The target is a CsbD-like protein from Advenella: MIIFKNKWKADAFKVILKERWINLSTDELTEIGGDPEKLMSILQFDYGYPRKAAEREVKSFWASYSAAHV

The starting antibody Fv, numbered sequentially along each chain: VH: EVQLQESGAELVRPGTSVKMSCKAAGYTSTRVRMGWVKQRPGHGLEWIGDINLSNGNINYNEKFKGKATLTADTSSSTAYMQLSSLTSEDSALYYCARLYYYYGILIDYWGQGTLVTVSA VL: DIVMTQSPASLSASVGETVTITCRASENINSKLTWYQQKQGKSPQLLVYNADNLAEGVPSRFSGSGSGTQFSLKINSLQPEDFGSYYCQHLYDTPWTFGTGTKLEIK

A model of the two together, with the target as the first chain:
Amino acid sequence: MIIFKNKWKADAFKVILKERWINLSTDELTEIGGDPEKLMSILQFDYGYPRKAAEREVKSFWASYSAAHV
Amino acid sequence: EVQLQESGAELVRPGTSVKMSCKAAGYTSTRVRMGWVKQRPGHGLEWIGDINLSNGNINYNEKFKGKATLTADTSSSTAYMQLSSLTSEDSALYYCARLYYYYGILIDYWGQGTLVTVSA
Amino acid sequence: DIVMTQSPASLSASVGETVTITCRASENINSKLTWYQQKQGKSPQLLVYNADNLAEGVPSRFSGSGSGTQFSLKINSLQPEDFGSYYCQHLYDTPWTFGTGTKLEIK
């Protein structure tokens, strides 16, 4: 779970999410916020990921983002 | 309000194919998938697969791969299912059902069913 | 695939009684369980989603509970219109498998 301290960082994160998953809508990006469980659910629905695949993708994304931005 | 309108009953011969449709009437959002369900007496309900009406992504139940083919026309909010190489085991009532995303995955509307009868 | 098992397979009860139907998942599905009612010759209709949320228009005599692998649907003060078949379904992982079904008959 990432909690963004300001809107600029939250908006930048949405851009990074959209770059990785181009089919995420603006409403979905807002709903996800910094919550990996919400991203996983939305990936299952939009992209049809099996549960374990969604978990692996989200863990990989979170690890990469955290290393680069905090 | 959403209504799912399925195509009419089919009487077909073994070894042929059949294609049925499910049209969503009323307002639909971009967060929908159309699913298909098989019901036979004594076999309950079986999930066949579903298709994302926005991007065409498909999930098949492995049991139905090679039997069912899902397609969609996103401009008309219509999903299609084709069943191939029909046998008597394919005689069933086939429902479409709308998967909807709202803080999780839900199914909120069902069609009235398409009866398929495979008879020599 | 996640296997959903319902109990009992059939049940007879009188109007005014309270009944409980159970559904067991072969693995943890969190709270991603859905209940449907299907009357003879009709499509399934949504009763409960996410284990314990009543769908719009469903009478308050229906309630769902459970999480993980054990779930229940309770019908208080059974009415004549409540007889039919009941199915659970998980929406945790594909394929979205259904339970084996429970037929509720009025004595």
């Amino acid at each position: 779970m990432i909690i963004f301290k300001n809107k600029w960082k939250a908006d930048a994160f949405k851009v990074i999410l959209k770059e990785r998953w181009i089919n995420l809508s603006t409403d979905e990006l807002t709903e996800i916020g910094g919550d990996p469980e919400k991203l996983m659910s939305i990936l299952q629905f939009d992209y049809g990921y099996p549960r374990k695949a969604a978990e692996r993708e989200v863990k990989s994304f979170w690890a990469s983002y955290s290393a680069a931005h905090v | 309000e959403v209504q799912l309108q399925e195509s009419g009953a089919e009487l077909v011969r073994p070894g042929t194919s059949v294609k049925m449709s499910c049209k969503a009437a009323g307002y639909t959002s971009t967060r929908v998938r159309m699913g298909w369900v098989k019901q036979r007496p004594g076999h309950g309900l079986e999930w066949i697969g579903d298709i994302n009406l926005s991007n065409g992504n498909i999930n098949y139940n492995e049991k139905f791969k090679g039997k069912a083919t899902l397609t969609a026309d996103t401009s008309s909010s219509t999903a299609y299912m084709q069943l191939s190489s029909l046998t008597s085991e394919d005689s069933a009532l086939y429902y479409c059902a709308r998967l909807y995303y709202y803080y999780g995955i839900l199914i909120d509307y069902w069609g009235q069913g398409t009866l398929v009868t495979v008879s020599a | 695939d996640i296997v959903m098992t319902q109990s009992p397979a059939s049940l007879s009860a009188s109007v005014g009684e309270t009944v409980t139907i159970t559904c067991r998942a072969s693995e943890n599905i969190n709270s991603k369980l859905t209940w449907y009612q299907q009357k003879q010759g009709k499509s399934p209709q949504l009763l409960v989603y996410n284990a314990d949320n009543l769908a719009e228009g469903v009478p308050s005599r229906f309630s769902g509970s459970g999480s993980g692998t054990q779930f229940s649907l309770k019908i208080n003060s059974l009415q004549p219109e409540d007889f039919g078949s009941y199915y659970c379904q998980h929406l945790y992982d594909t394929p979205w498998t259904f339970g084996t079904g429970t037929k509720l008959e009025i004595k």

All structures and binding effects here are computed, not measured, and may be mistaken.

## Step 1: Tyrosines in CDR-H3

With VH Y101→Q and VH Y103→T, predicted binding is essentially unchanged. Y101 lies against the target's S41, I42 and F45, whereas glutamine keeps only the F45 contact. At 103, a glancing touch on the target's E31 becomes a hydrogen bond from the threonine's backbone. Loss and gain may cancel, and the starting design stays.

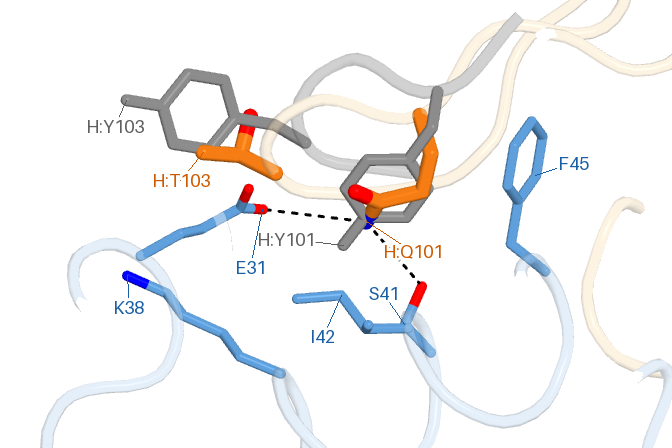
VH Y101→Q and Y103→T near the target's E31, S41, I42 and F45, with old side chains gray, new ones orange and target residues blue. These views use one predicted model apiece and draw its polar contacts as dashes; the discussion ignores those that don't recur across predictions.

## Step 2: A pair in CDR-L3

VL Y92→F and VL D93→T leave the modelled interface about as good as before, and are not kept. Residue 92 still hydrogen-bonds through its backbone to the target's Q44, residue 93 still bonds to the backbone of R51, and both rest against R51. Neither the tyrosine's hydroxyl nor the aspartate's charge appears essential.

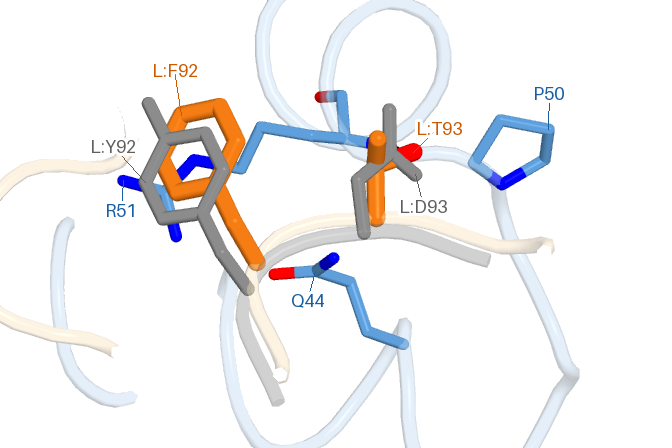
VL Y92→F and D93→T beside the target's Q44, P50 and R51.

## Step 3: VH 33 and VL 93

The variant with VH R33→Y and VL D93→L is less likely to bind, by the model, and is dropped. R33 had lain against the target's F45 and bonded to its backbone, while D93 bonded to the backbone of R51. Leucine's side chain cannot hydrogen-bond, and tyrosine lacks arginine's flexible reach. Either could matter, but the model cannot place this variant reliably, so its contacts are unknown.

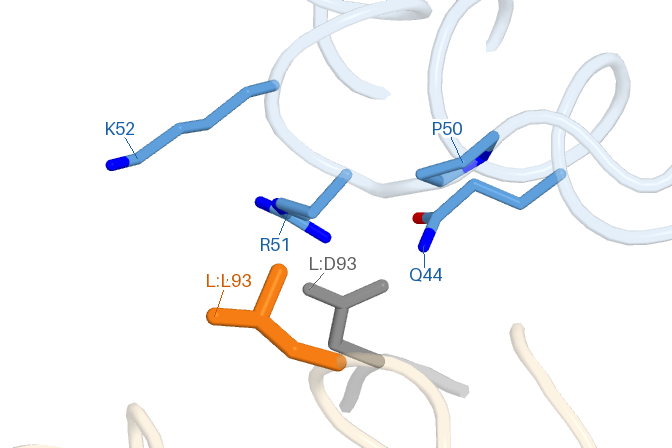
VL D93→L, overlaid on the earlier design's pose, near the target's Q44, P50, R51 and K52.

## Step 4: VH 31 and 100

VH R31→K and VH Y100→T make predicted binding stronger. R31 formed salt bridges with the target's E28 and E31. Lysine keeps E28, exchanges E31 for D46 and adds a hydrogen bond to the backbone of N23. Residue 100 only grazes the target's F45 in either form. Lysine's compact charged tip may fit this acidic patch better, though the mutations are not tested separately. This becomes the best design so far.

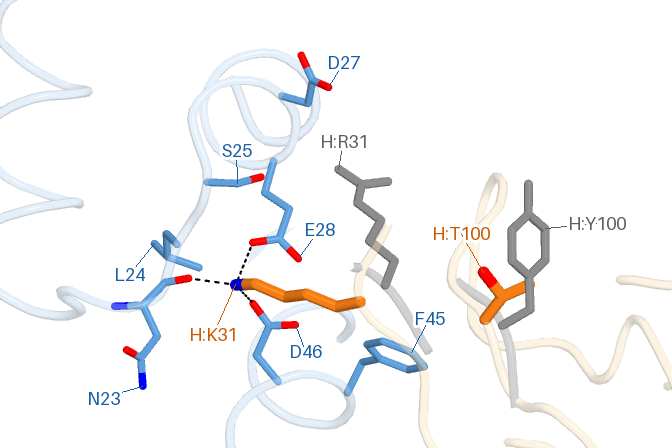
VH R31→K and Y100→T with the target's N23, E28, F45 and D46.

## Step 5: VH 52 and 103

Adding VH N52→H and VH Y103→G improves the modelled interface. N52's hydrogen bond to the backbone of the target's D46 gives way to a histidine ring resting against that residue. Position 103 still only brushes the target's E31. The ring may offer a better fit, or glycine may let CDR-H3 settle more easily. Both are carried forward.

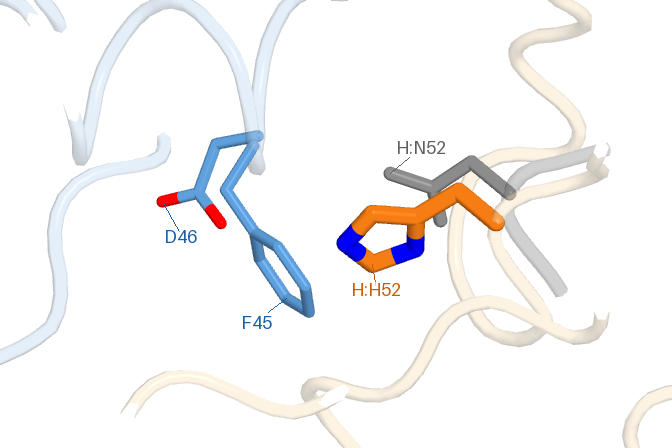
VH N52→H next to the target's F45 and D46.

## Step 6: VH 32 and 59

The predicted effect of VH V32→I with VH N59→G is negative, so neither stays. Isoleucine, like valine, hardly reaches the target's F45. N59 had rested against the target's G48, and glycine makes no lasting contact. Losing that side chain is a plausible cost, although the bulkier residue at 32 could also disturb its own loop.

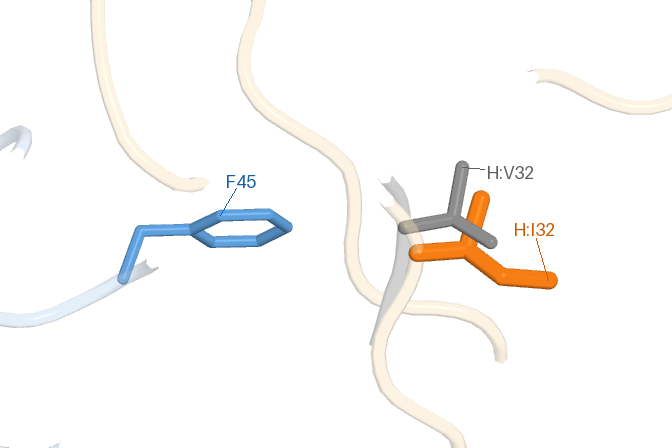
VH V32→I near the target's F45.

## Step 7: VH 56 and VL 31

Predicted binding stays about level after VH G56→R and VL S31→N. Neither position holds a steady contact with the target, before or after, so the new charge and amide find no partner there. VL K32 loses a hydrogen bond to the target's S41 at no evident cost. The best design so far stands.

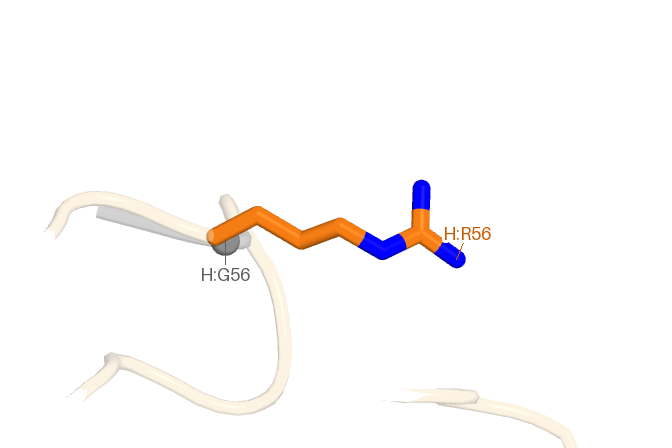
VH G56→R, with no target residue near enough to be drawn.

## Step 8: VH 105 and VL 92

VH I105→V and VL Y92→G together make predicted binding much weaker, and are discarded. Valine still meets the target's F45. Glycine, however, loses Y92's contact with the target's R51 and its backbone bond to Q44, which it now merely skims. VL K32's salt bridge to the target's E37 also goes. Since phenylalanine was tolerated at 92, a ring may help hold this region in place, though the shorter valine could share the blame.

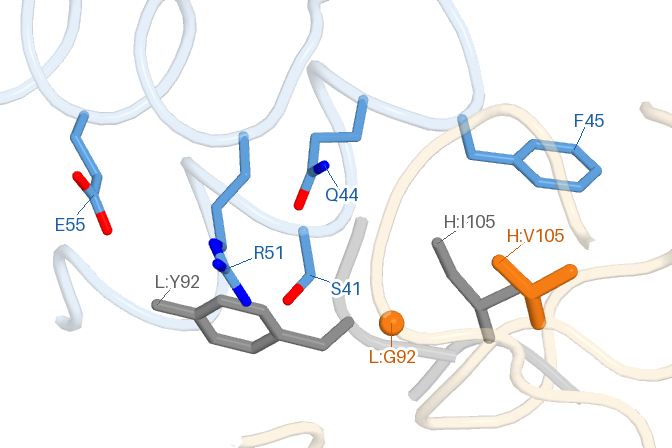
VL Y92→G and VH I105→V among the target's S41, Q44, F45 and R51.

## Step 9: Revisiting VH 31 and 103

Restoring two starting residues, through VH K31→R and VH G103→Y, reduces predicted binding. Arginine again bridges the target's E28 and E31, giving up lysine's links to D46 and the N23 backbone. Tyrosine adds nothing to the faint contact with E31. This fits a preference for lysine at 31, without ruling out a benefit from glycine at 103. K31 and G103 remain.

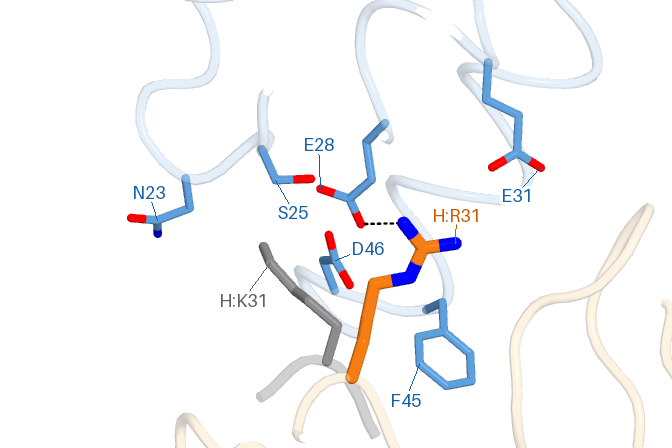
VH K31→R with the target's N23, E28, E31 and D46.

## Step 10: VH 101 and VL 93

With VH Y101→F and VL D93→I, the modelled interface deteriorates, and the pair is set aside. Phenylalanine covers the target's E31, S41 and I42 as tyrosine did. Isoleucine stays against the target's R51 but cannot bond to its backbone, and VH N57 loses its bond to the backbone of the target's Y47. Gains elsewhere, including VH L99 meeting F45, do not compensate. Alongside steps 2 and 3, this suggests that VL 93 prefers a side chain able to hydrogen-bond.

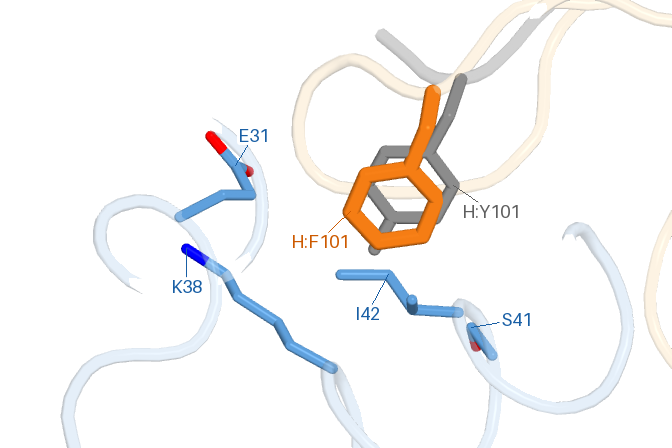
VH Y101→F against the target's E31, K38, S41 and I42.

## Step 11: VH 100 and VL 32

VH T100→W plus VL K32→E gives weaker predicted binding and is not adopted. Despite its size, tryptophan still only grazes the target's F45. K32 had a salt bridge to the target's E37 and a hydrogen bond to S41, but sat near the like-charged R51. Glutamate trades all this for a salt bridge with R51. Pairing with E37 may be worth more than relieving that repulsion, or the bulk at 100 may be the problem.

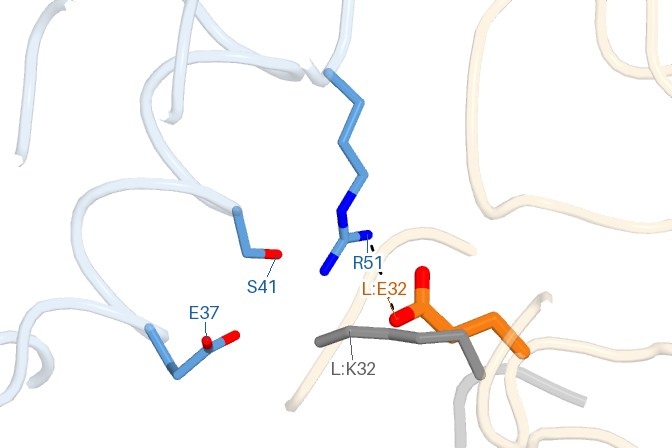
VL K32→E near the target's E37, S41 and R51.

## Step 12: VH 59 and 105

VH N59→Q and VH I105→M have a roughly neutral predicted effect. Glutamine keeps the contact with the target's G48, and methionine keeps the one with F45. Both preserve the chemistry of the residue they replace, which probably explains the tolerance. A new hydrogen bond from VH H52 to the target's D46 brings no clear advantage, and the best design so far is retained.

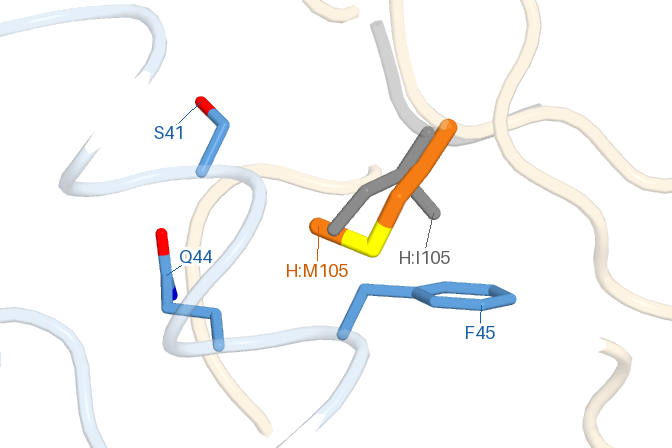
VH I105→M beside the target's S41, Q44 and F45.

## Step 13: VH 54 and VL 30

Predicted binding is improved by VH S54→G with VL N30→L. Position 54 has no stable target contact either way, and leucine, like asparagine, only skirts the target's E37 and R51. The hydrogen bond to the target's S41 passes from VL K32 to VH Y101. These contacts do not really explain the gain, which may come from subtle changes in loop shape. The variant becomes the best design so far.

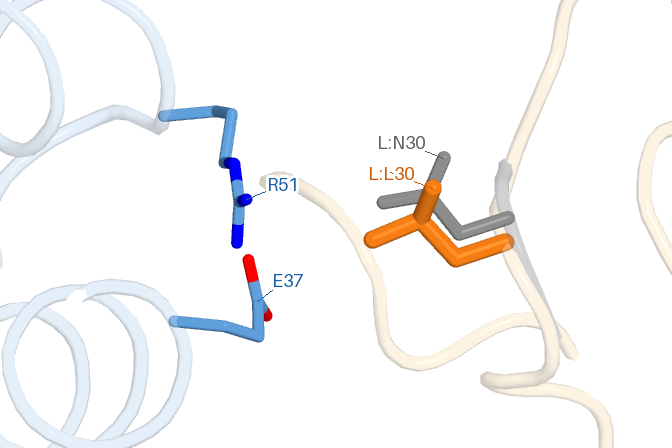
VL N30→L near the target's E37 and R51.

## Step 14: VH 33 and VL 92

Combining VH R33→Q and VL Y92→W yields a design far less likely to bind, by the model, and it is dropped. Glutamine bonds to the backbone of the target's Q44 and F45 but no longer lies against F45 as arginine did. Tryptophan preserves tyrosine's contacts with Q44 and R51. Nearby, VH H52 shifts and VH N55 loses its bond to the backbone of the target's D46. Arginine's long side chain may help seat these loops, though the larger VL ring could also contribute.

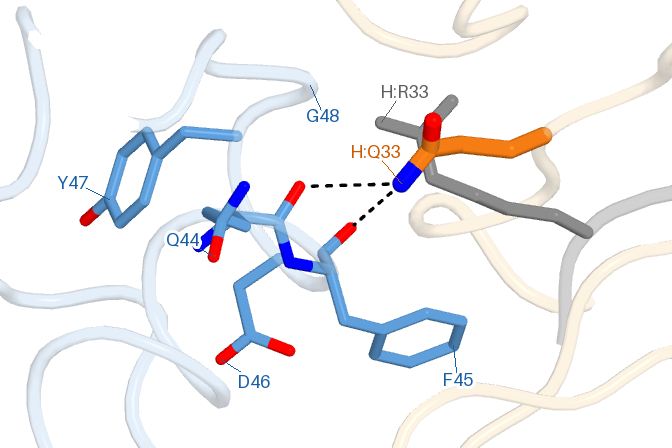
VH R33→Q along the target's Q44, F45, D46 and Y47.

## Step 15: A pair in CDR-H2

After VH N55→Y and VH N59→T, predicted binding is much the same, so neither is kept. Tyrosine gives up N55's bond to the backbone of the target's D46, instead bonding to the backbone of N23 and leaning on both residues. Threonine sits closer against the target's G48, while VH N57 switches its bond from the backbone of Y47 to that of D46. The contacts seem rearranged rather than strengthened.

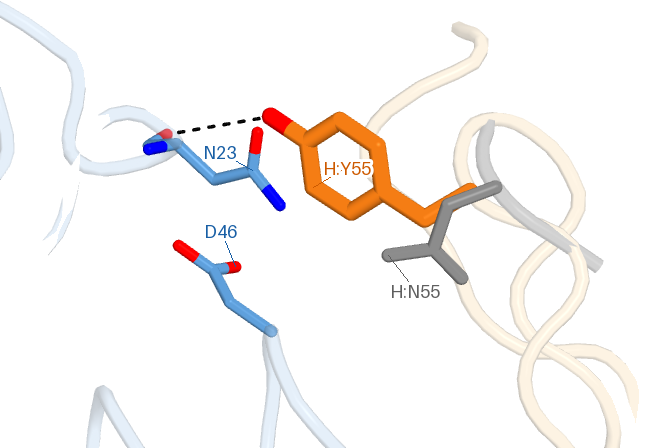
VH N55→Y with the target's N23 and D46.

## Step 16: VH 105 and VL 30

The predicted effect of VH I105→R and VL L30→F is strongly negative, and both are discarded. Arginine still reaches the target's F45, but brings a positive charge close to the target's R51. Phenylalanine loses leucine's light contacts, and VL K32's salt bridge to the target's E37 disappears. Charge repulsion at a formerly hydrophobic contact is a likely cause, although it is not isolated.

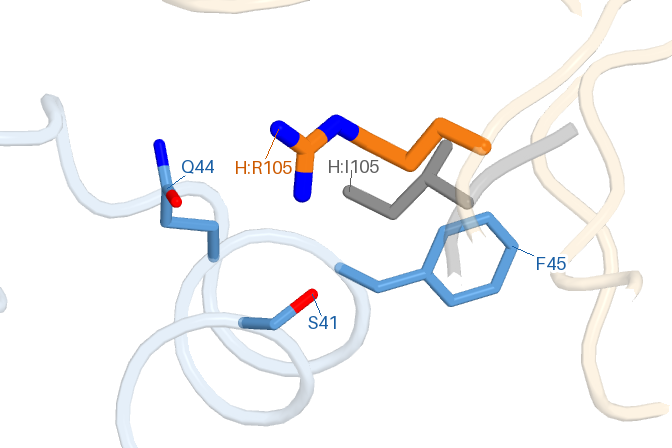
VH I105→R beside the target's S41, Q44 and F45.

## What this target wants

The best design overall comes from step 13 and carries VH R31→K, N52→H, S54→G, Y100→T and Y103→G, plus VL N30→L. Its interface is modelled with confidence, and its predicted binding is far stronger than the starting design's.

Its sequence is: VH: EVQLQESGAELVRPGTSVKMSCKAAGYTSTKVRMGWVKQRPGHGLEWIGDIHLGNGNINYNEKFKGKATLTADTSSSTAYMQLSSLTSEDSALYYCARLTYYGGILIDYWGQGTLVTVSA VL: DIVMTQSPASLSASVGETVTITCRASENILSKLTWYQQKQGKSPQLLVYNADNLAEGVPSRFSGSGSGTQFSLKINSLQPEDFGSYYCQHLYDTPWTFGTGTKLEIK

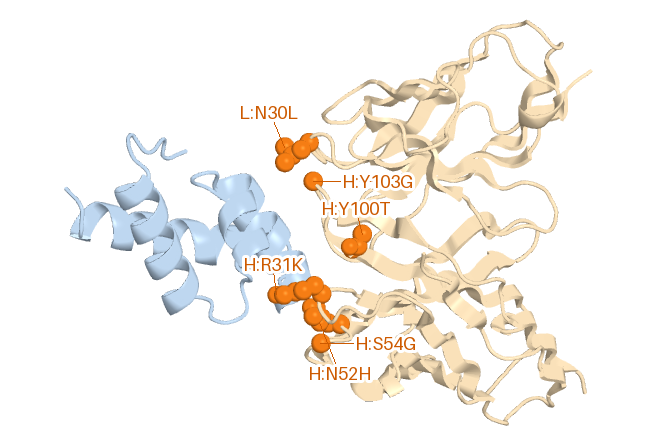
The final complex, with the target pale blue, the binder pale orange and side chains that differ from the start as orange spheres.

Every step changed a pair of residues, so individual preferences are inferences. The predictions favor surrounding the target's F45 with the long VH R33, an aromatic VH Y101 and a hydrophobic VH 105, either isoleucine or methionine. They favor lysine at VH 31 for the target's E28, D46 and N23, and lysine at VL 32 for E37. VH H52 rests against the target's D46, while VH N55 and N57 bond to the backbone of D46 and Y47.

Around the target's Q44 and R51, the model prefers tyrosine or phenylalanine at VL 92 and a small hydrogen-bonding aspartate or threonine at VL 93. Small residues appear to suffice at VH 54, 100 and 103.

The predictions argue against replacing VH R33, putting a positive charge at VH 105, reversing the charge at VL 32, making VL 93 hydrophobic, using glycine or tryptophan at VL 92, and removing the side chain at VH 59.